The target was a putative nickel-responsive regulator from Bacteria division WOR-3.

Target sequence: MEPALLARFDRLLAERGYGSRSEAIRDLVRRRLDEERLRADATNVVGTLTIVYDHEQHDLAHRLTHIQHDHHTTIVANVHVHLDPRNCLEVLIVRGRARRVRRLAEELIATKGVRHGRLTLTTARD

Starting nanobody, numbered sequentially along the chain: QVQLVESGGGLVQAGDSLRLACAASGITFSTYAMGWFRQAPGKEREYIARIFPETGITYYADSVKGRYTISRDNAKNTAYLQMNSLKPEDTANYYCAARTTYTKDTSEGYYDYWGQGTQVTVSS

This is the structural model for those sequences.
Amino acid sequence: MEPALLARFDRLLAERGYGSRSEAIRDLVRRRLDEERLRADATNVVGTLTIVYDHEQHDLAHRLTHIQHDHHTTIVANVHVHLDPRNCLEVLIVRGRARRVRRLAEELIATKGVRHGRLTLTTARD
Amino acid sequence: QVQLVESGGGLVQAGDSLRLACAASGITFSTYAMGWFRQAPGKEREYIARIFPETGITYYADSVKGRYTISRDNAKNTAYLQMNSLKPEDTANYYCAARTTYTKDTSEGYYDYWGQGTQVTVSS
Repeated sequence: MEPALLARFDRLLAERGYGSRSEAIRDLVRRRLDEERLRADATNVVGTLTIVYDHEQHDLAHRLTHIQHDHHTTIVANVHVHLDPRNCLEVLIVRGRARRVRRLAEELIATKGVRHGRLTLTTARD
Repeated sequence: QVQLVESGGGLVQAGDSLRLACAASGITFSTYAMGWFRQAPGKEREYIARIFPETGITYYADSVKGRYTISRDNAKNTAYLQMNSLKPEDTANYYCAARTTYTKDTSEGYYDYWGQGTQVTVSS
């Protein structure tokens, strides 16, 4: 490992409160392996899909509802909040095979009029 | 090691077409969203197109909508940018980028890997 890279890594370890390089490396490796597992098409995942959209945009709520109906077996629950007269926040609790959850996220996030969208995934089991 | 390598840039006349390619290695290409950015001399880098991996749904900046087409070939681990009706204003260094993050945000910080760029010059 290059000395300059190692020095930068050691500074990060101090900032994050790791007790050793070995501890930090194990954490990084575990996190990376978990991320790869979550990308596997058949892995069962749970997570949240958060969108913010313009409430006043004509027909947008209907389009979002239609997408959600097409994916009803993936959506466990949702919360809808009016942030202000124009902006709505919707948080979907999602569960299913990773490929299906990713497809739902892409469809909602790509919908015109959605200003922000984010999918956060984890596994329910090891 | 991850590499994104752009190709297909060059000097063309206004009204011409070019096709850029971005060959990827060292990643599971089919799970990455692919994007194209450009940077003209003295300007900030501009996000111009993106294609999602599962659905193939695309995004285009208004500056290029209708003239550019992004596509991908997962079997070849390659993303493409077809650029038609080129204008002198399209002169820039073009970068491909890849991300794993599922977000609408178009900022550069969400892209994990970047190519070195390929120059496109459009003369009048």

All structures and outcomes here were computed rather than measured, so every effect on binding is a prediction.

## Round 1: Y32I and F52M

In the starting binder, Tyr32 of CDR1 grazed target Arg32, while Phe52 of CDR2 lay against Glu106, Ile109 and Ala110 on a target helix. With Y32I and F52M together, predicted affinity sank far below that of the start.

Ile32 had no steady partner, and Met52 reached only target Glu106. The binder's Ile57 and Lys104 also lost packing. A flexible methionine may cover the helix less well than a ring, although either substitution could have contributed.

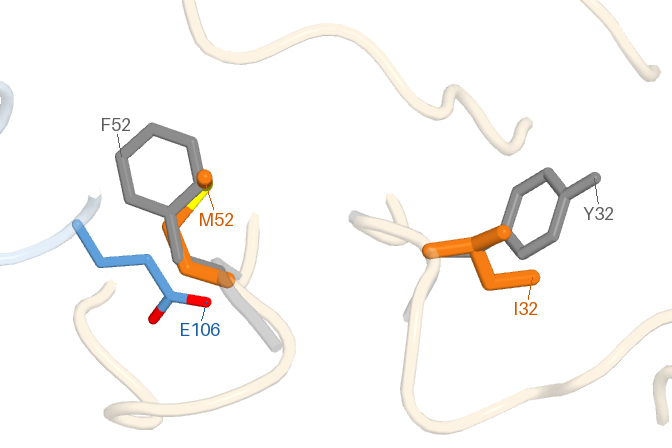
F52M and Y32I near target Glu106, with the old binder laid onto the new pose, old side chains in gray, new ones in orange and target residues in blue. Each close-up shows one of several predicted models, with close polar atoms joined by dashes; some don't hold up in repeat predictions, and the text doesn't count them.

## Round 2: E54F

The binder's Glu54, in CDR2, formed salt bridges with target Arg99 and Arg102 and contacted Arg103 and Glu106, though it sat near the like-charged Asp41. What E54F did, basically, was reduce predicted binding.

Phe54 kept the packing and backbone hydrogen bonds and added contact with target Asp41, but could form no salt bridges. Pairing with the arginines apparently mattered more than relieving the repulsion.

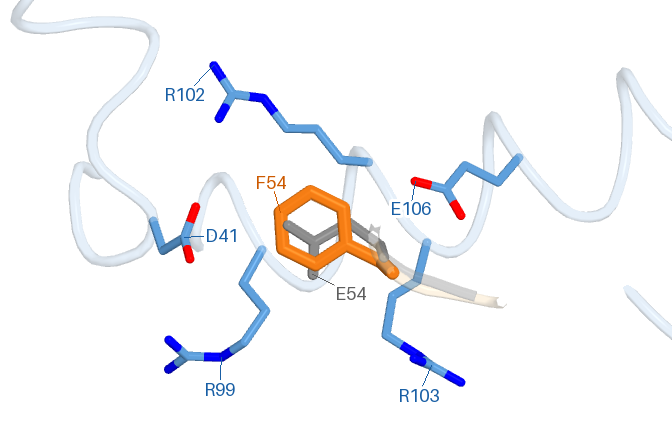
E54F among target Asp41, Arg99, Arg102, Arg103 and Glu106.

## Round 3: Y110D

The binder's Tyr110, in CDR3, only brushed target Arg118. Y110D left the modelled hold on the target about as it was, and the starting design remained the current lead.

Asp110 found no lasting contact, and binder Thr103 lost its hydrogen bond to target Gly117. An acid can pair with arginine, but aspartate may have been too short to reach.

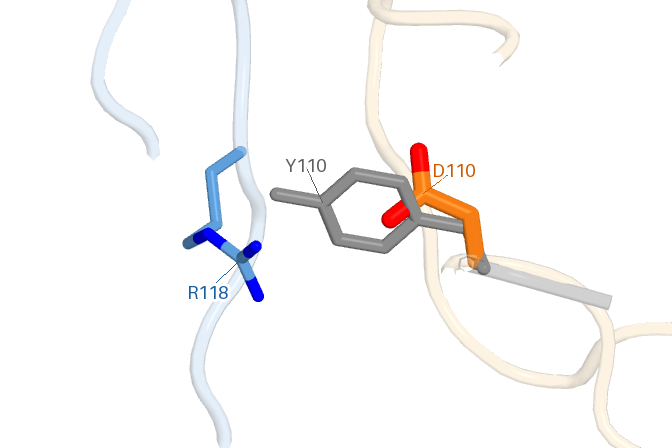
Y110D beside target Arg118.

## Round 4: F52Y and I57A

Both CDR2 residues rested on the target helix, Phe52 against Glu106, Ile109 and Ala110, and Ile57 against Glu107 and Ala110. The double variant's predicted affinity fell below that of the current lead.

Tyr52 lost target Ile109, and Ala57 kept only a faint contact with Ala110. Binder Tyr110 gained a hydrogen bond to target Arg118. Thinner nonpolar coverage of the helix was a plausible cause of the decline, though neither substitution was tested alone.

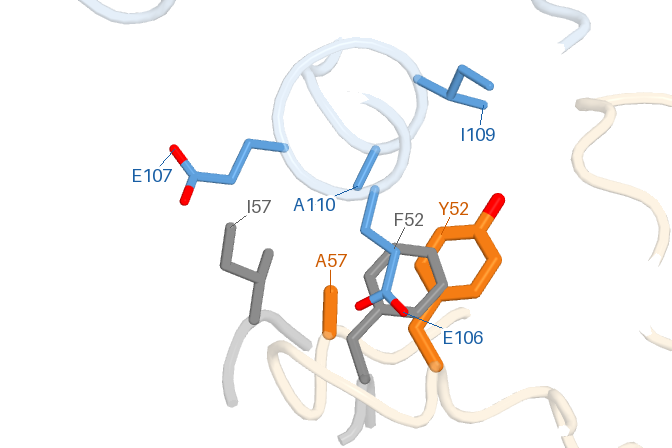
F52Y and I57A with target Glu106, Glu107, Ile109 and Ala110.

## Round 5: Y102V

The binder's Tyr102, in CDR3, leaned on target Arg102 and Leu119 and shared a backbone hydrogen bond with that leucine. Y102V boosted predicted binding, and the variant became the current lead.

Val102 kept those contacts and added target Ala105 and Glu106. Elsewhere in the binder, Tyr110 engaged target Arg118, while Phe52 and Lys104 gave up some contacts. The compact, branched valine probably fitted better between the target's helix and strand, showing how a smaller side chain can touch more neighbours.

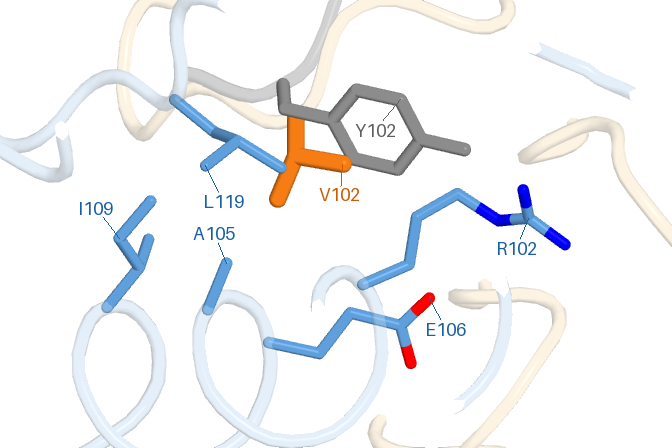
Y102V among target Arg102, Ala105, Glu106, Ile109 and Leu119.

## Round 6: T100I

The binder's Thr100, in CDR3, lay against target Arg39 and hydrogen-bonded to it. T100I left the computed grip about level with the current lead and was not kept.

Ile100, which has no hydroxyl, made no stable target contact. The threonine's link to Arg39 therefore seemed dispensable, perhaps because water can satisfy the same polar groups.

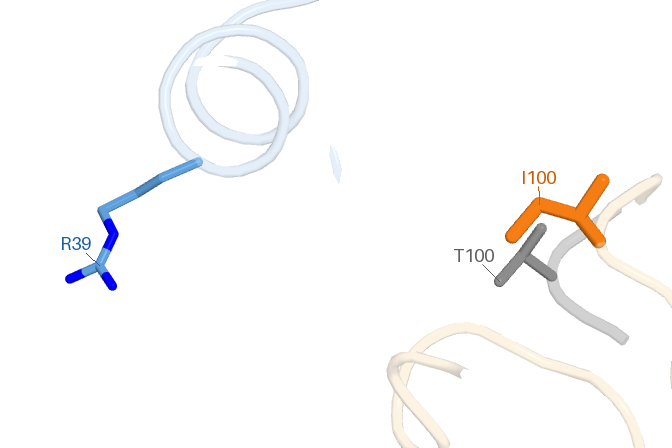
T100I beside target Arg39.

## Round 7: T100Q and K104T

While binder Thr100 contacted target Arg39, binder Lys104 hydrogen-bonded to the backbone of target Ile109 and Val114, lay along Ile109 and His116, and paired backbone to backbone with Gly117. With T100Q and K104T, predicted affinity dropped far below the current lead.

Gln100 had no steady partner, and Thr104 merely skimmed target Ile109 and Gly117. Since round 6 had tolerated losing the Arg39 contact, the missing reach and amino group of lysine were the likelier cause, though this round did not isolate them.

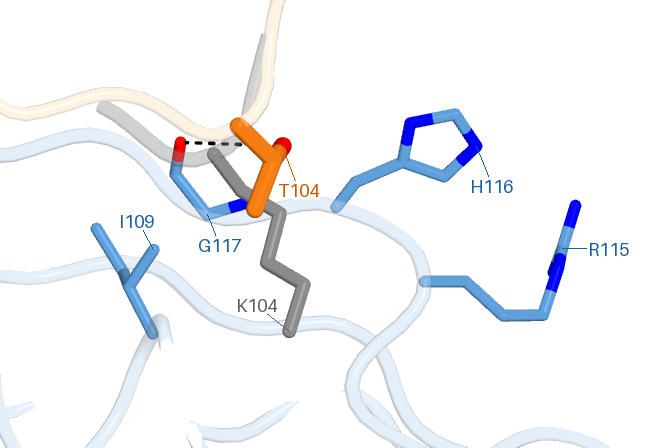
K104T near target Ile109, Arg115, His116 and Gly117, with the old binder laid onto the new pose.

## Round 8: S30G

The binder's Ser30, in CDR1, made only glancing contact with target Asp41. S30G basically left predicted binding as it was, and the current lead stood.

Gly30 had no persistent contact. The serine had probably contributed little to begin with.

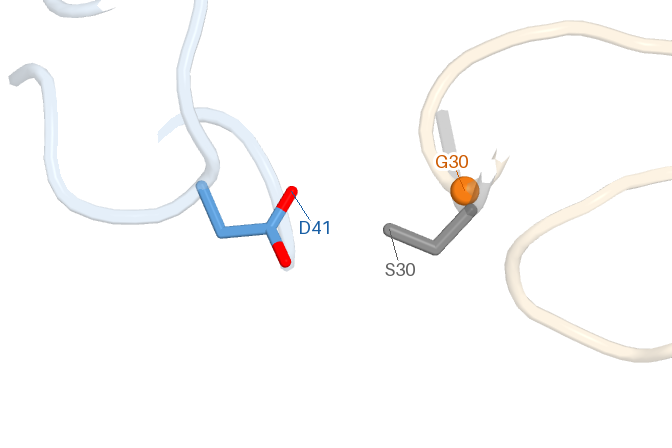
S30G beside target Asp41.

## Round 9: P53L and T100Q

The binder's Pro53, in CDR2, rested on target Glu106, and its Thr100 bonded to target Arg39. P53L with T100Q left the modelled hold much looser than in the current lead.

Leu53 made no steady contact, while Gln100 still touched Arg39 without the hydrogen bond. Binder Glu54 switched its salt bridge from target Arg102 to Arg103 and lost its backbone bond to the latter. Proline restricts the backbone and may have kept CDR2 in shape, but its share of the loss was not separated.

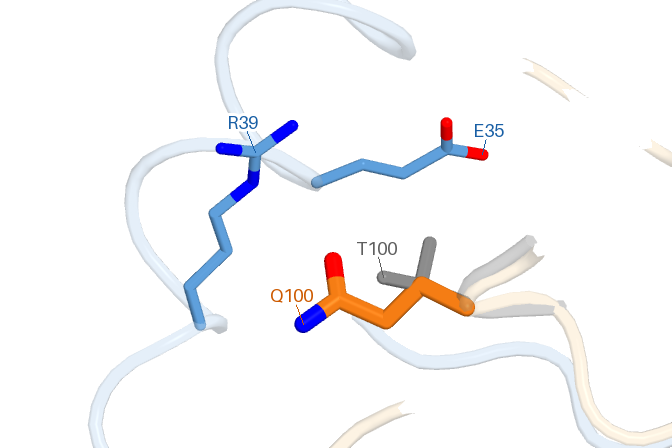
T100Q near target Glu35 and Arg39.

## Round 10: T100N and T103S

These CDR3 threonines both made hydrogen bonds, Thr100 to target Arg39 and Thr103 to the backbone of target Gly117. The double variant's predicted affinity sank below the current lead.

Asn100 and Ser103 kept only marginal contacts. Target Arg118 gained a salt bridge with binder Asp105 but lost its hydrogen bond with binder Tyr110. Serine retains a hydroxyl, so the methyl of Thr103 may have helped to orient that group, although T100N could also have mattered.

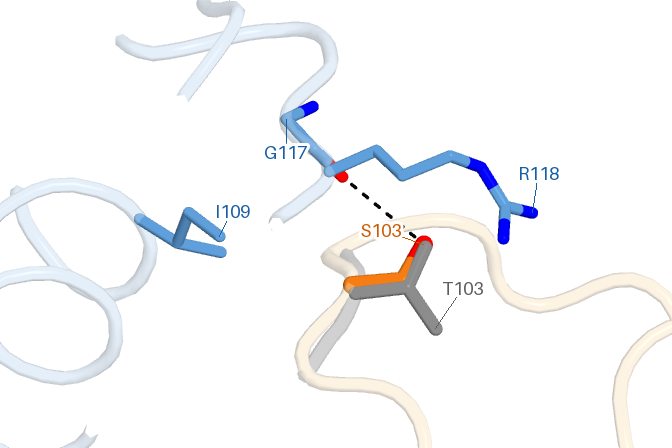
T103S near target Ile109, Gly117 and Arg118.

## Round 11: T100S and V102Y

Binder Thr100 contacted target Arg39, and binder Val102 sat among target Arg102, Ala105, Glu106 and Leu119. The combined effect of T100S and V102Y was to reduce predicted binding.

Ser100 let go of Arg39. Tyr102 hydrogen-bonded to target Glu106 but lost Ala105 and Leu119, including the backbone pairing, and the surrounding contact changes of round 5 were reversed. That pointed toward the bulky tyrosine without excluding a part for serine.

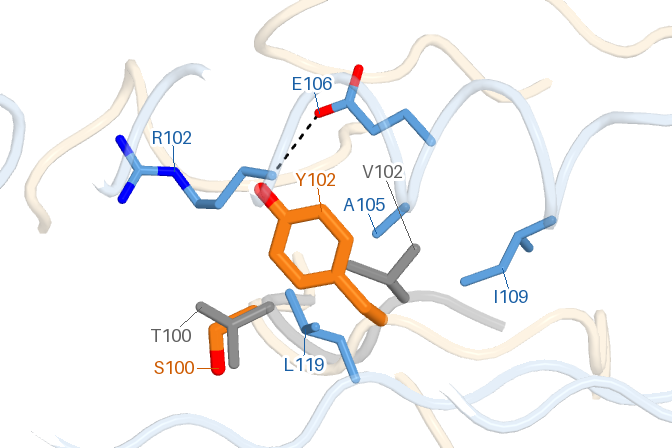
V102Y and T100S with target Arg102, Ala105, Glu106, Ile109 and Leu119, the old binder laid onto the new pose.

## Round 12: Y32L and T100G

In the current lead, Tyr32 and Thr100 each touched and hydrogen-bonded to target Arg39. Y32L with T100G left the predicted hold looser.

Leu32 and Gly100 scarcely reached the arginine, and binder Tyr110 lost its hydrogen bond to target Arg118. Removing both partners of Arg39 may have cost more than removing threonine alone, or glycine may have made CDR3 too flexible.

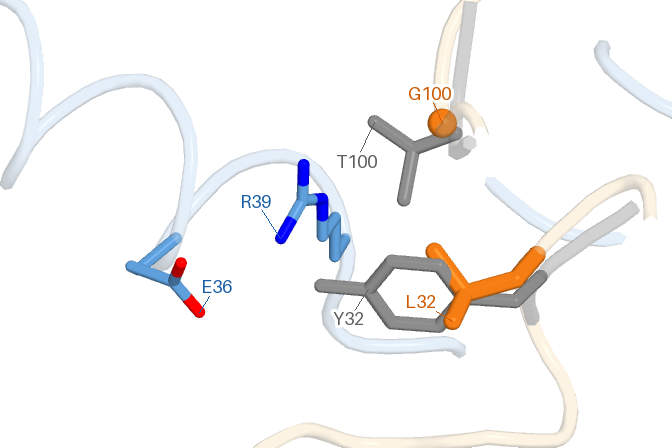
Y32L and T100G near target Glu36 and Arg39.

## Round 13: T31K and Y110E

Binder Thr31, in CDR1, rested against target Arg102, while binder Tyr110 touched and hydrogen-bonded to target Arg118. With T31K and Y110E, predicted affinity rose above the current lead, and both were carried forward alongside Val102.

Lys31 formed a salt bridge with target Asp41 and a backbone hydrogen bond to Arg102, despite the nearby positive Arg99. Glu110 formed a salt bridge with target Arg118. Charge pairing probably explained the gain, though the credit could not be divided. Glutamate reaches farther than the aspartate of round 3, but the surrounding binder had also changed since then.

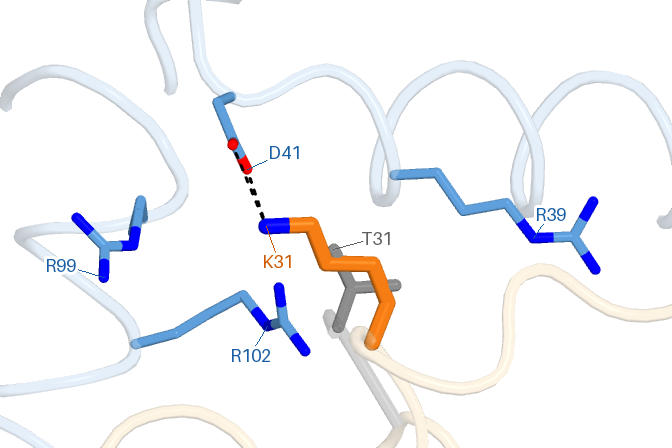
T31K among target Arg39, Asp41, Arg99 and Arg102.

## Round 14: K104F

The binder's Lys104 hydrogen-bonded to the backbone of target Ile109, Val114 and Gly117 and lay against Ile109, His116 and Gly117. What K104F did was sharply reduce predicted binding.

The pose shifted, and Phe104 settled against target Glu35 and Leu38 instead. Binder Val102 lost target Ala105 and Glu106. A phenyl ring cannot donate hydrogen bonds to backbone carbonyls, so the substitution probably removed an anchor that had positioned CDR3.

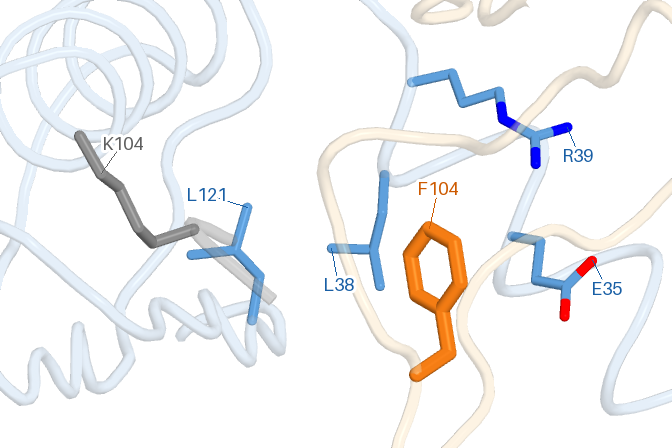
K104F near target Glu35, Leu38, Arg39 and Leu121, with the old binder laid onto the new pose.

## Round 15: K31H and K104Y

Binder Lys31 paired with target Asp41, and binder Lys104 bonded to the target backbone at Ile109, Val114 and Gly117. K31H with K104Y left the computed hold far looser than in the current lead.

His31 made a hydrogen bond to Asp41 in place of the salt bridge, and Tyr104 found no stable partner. The pose moved again, and binder Val102 lost packing and its backbone bond to target Leu119. Given round 14, losing Lys104 could have been enough, which left the effect of histidine unclear.

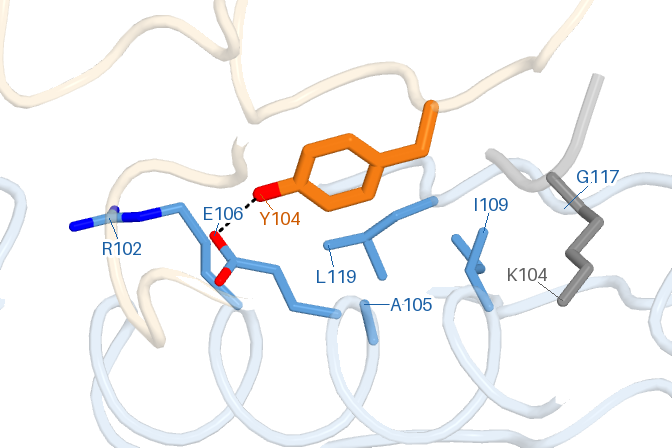
K104Y with target Arg102, Ala105, Glu106, Ile109, Gly117 and Leu119, the old binder laid onto the new pose.

## Round 16: V102Y

The binder's Val102, nestled among target Arg102, Ala105, Glu106 and Leu119, was returned to tyrosine, this time alone. The V102Y variant's predicted affinity fell far below the current lead.

Tyr102 kept the Leu119 backbone bond and added a hydrogen bond to target Glu106, but lost Ala105. Binder Lys31 and Thr103 lost hydrogen bonds, and binder Lys104 lost packing against target Gly117. The larger ring seemed to unsettle its neighbours by more than the new bond could repay.

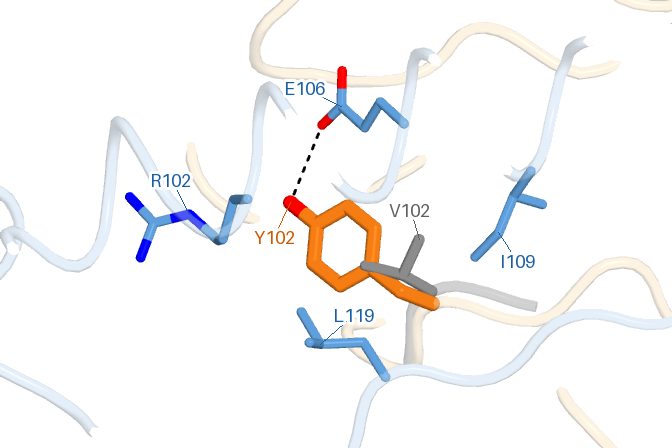
V102Y near target Arg102, Glu106, Ile109 and Leu119, with the old binder laid onto the new pose.

## Round 17: T103I

The binder's Thr103 hydrogen-bonded to the backbone of target Gly117 and leaned on Arg118. T103I reduced predicted binding and was not kept.

Ile103 retained the packing but lost the hydrogen bond, and binder Lys31 lost its backbone bond to target Arg102. Isoleucine branches as threonine does, so the missing hydroxyl was a likely cause.

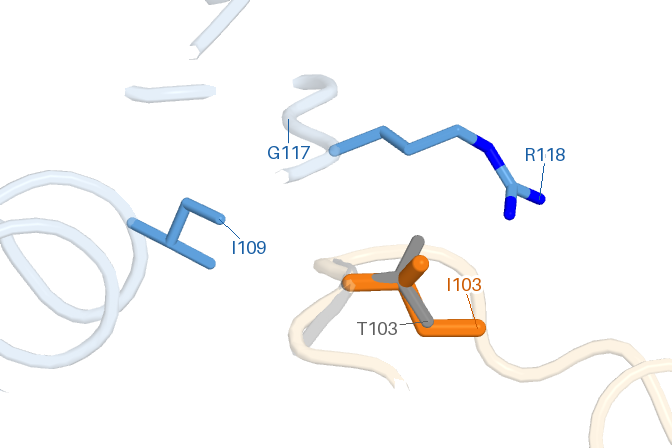
T103I near target Ile109, Gly117 and Arg118.

## What the predictions favored

The best design came from round 13. It carried T31K, Y102V and Y110E and was predicted to bind far better than the start, with a confidently modelled interface.

Final sequence: QVQLVESGGGLVQAGDSLRLACAASGITFSKYAMGWFRQAPGKEREYIARIFPETGITYYADSVKGRYTISRDNAKNTAYLQMNSLKPEDTANYYCAARTTVTKDTSEGEYDYWGQGTQVTVSS

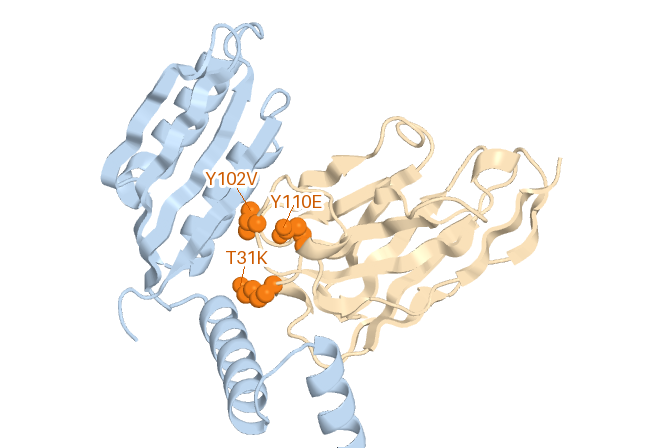
The whole final complex, with the target in pale blue, the binder in pale orange and the side chains changed by T31K, Y102V and Y110E as orange spheres.

The predictions favored a CDR3 that followed the target's backbone closely. That meant a compact valine at 102 between helix and strand, threonine at 103 bonding to target Gly117, and a long, hydrogen-donating lysine at 104 reaching target Ile109 and Val114.

Along the helix, they favored keeping the binder's nonpolar Phe52 and Ile57 and its rigid Pro53, although these were only changed in paired substitutions. An acid at binder position 54 suited target Arg99 and Arg102, while binder Thr55 bonded to target Glu106 and was never varied. Lysine at 31 and glutamate at 110 were favored together, opposite target Asp41 and Arg118.

Binder positions 30 and 100 each tolerated the substitution tried there alone. The predictions argued against an aromatic ring at binder positions 54, 102 or 104, against replacing Thr103, and, less certainly, against thinning the packing of CDR2 or taking both partners away from target Arg39.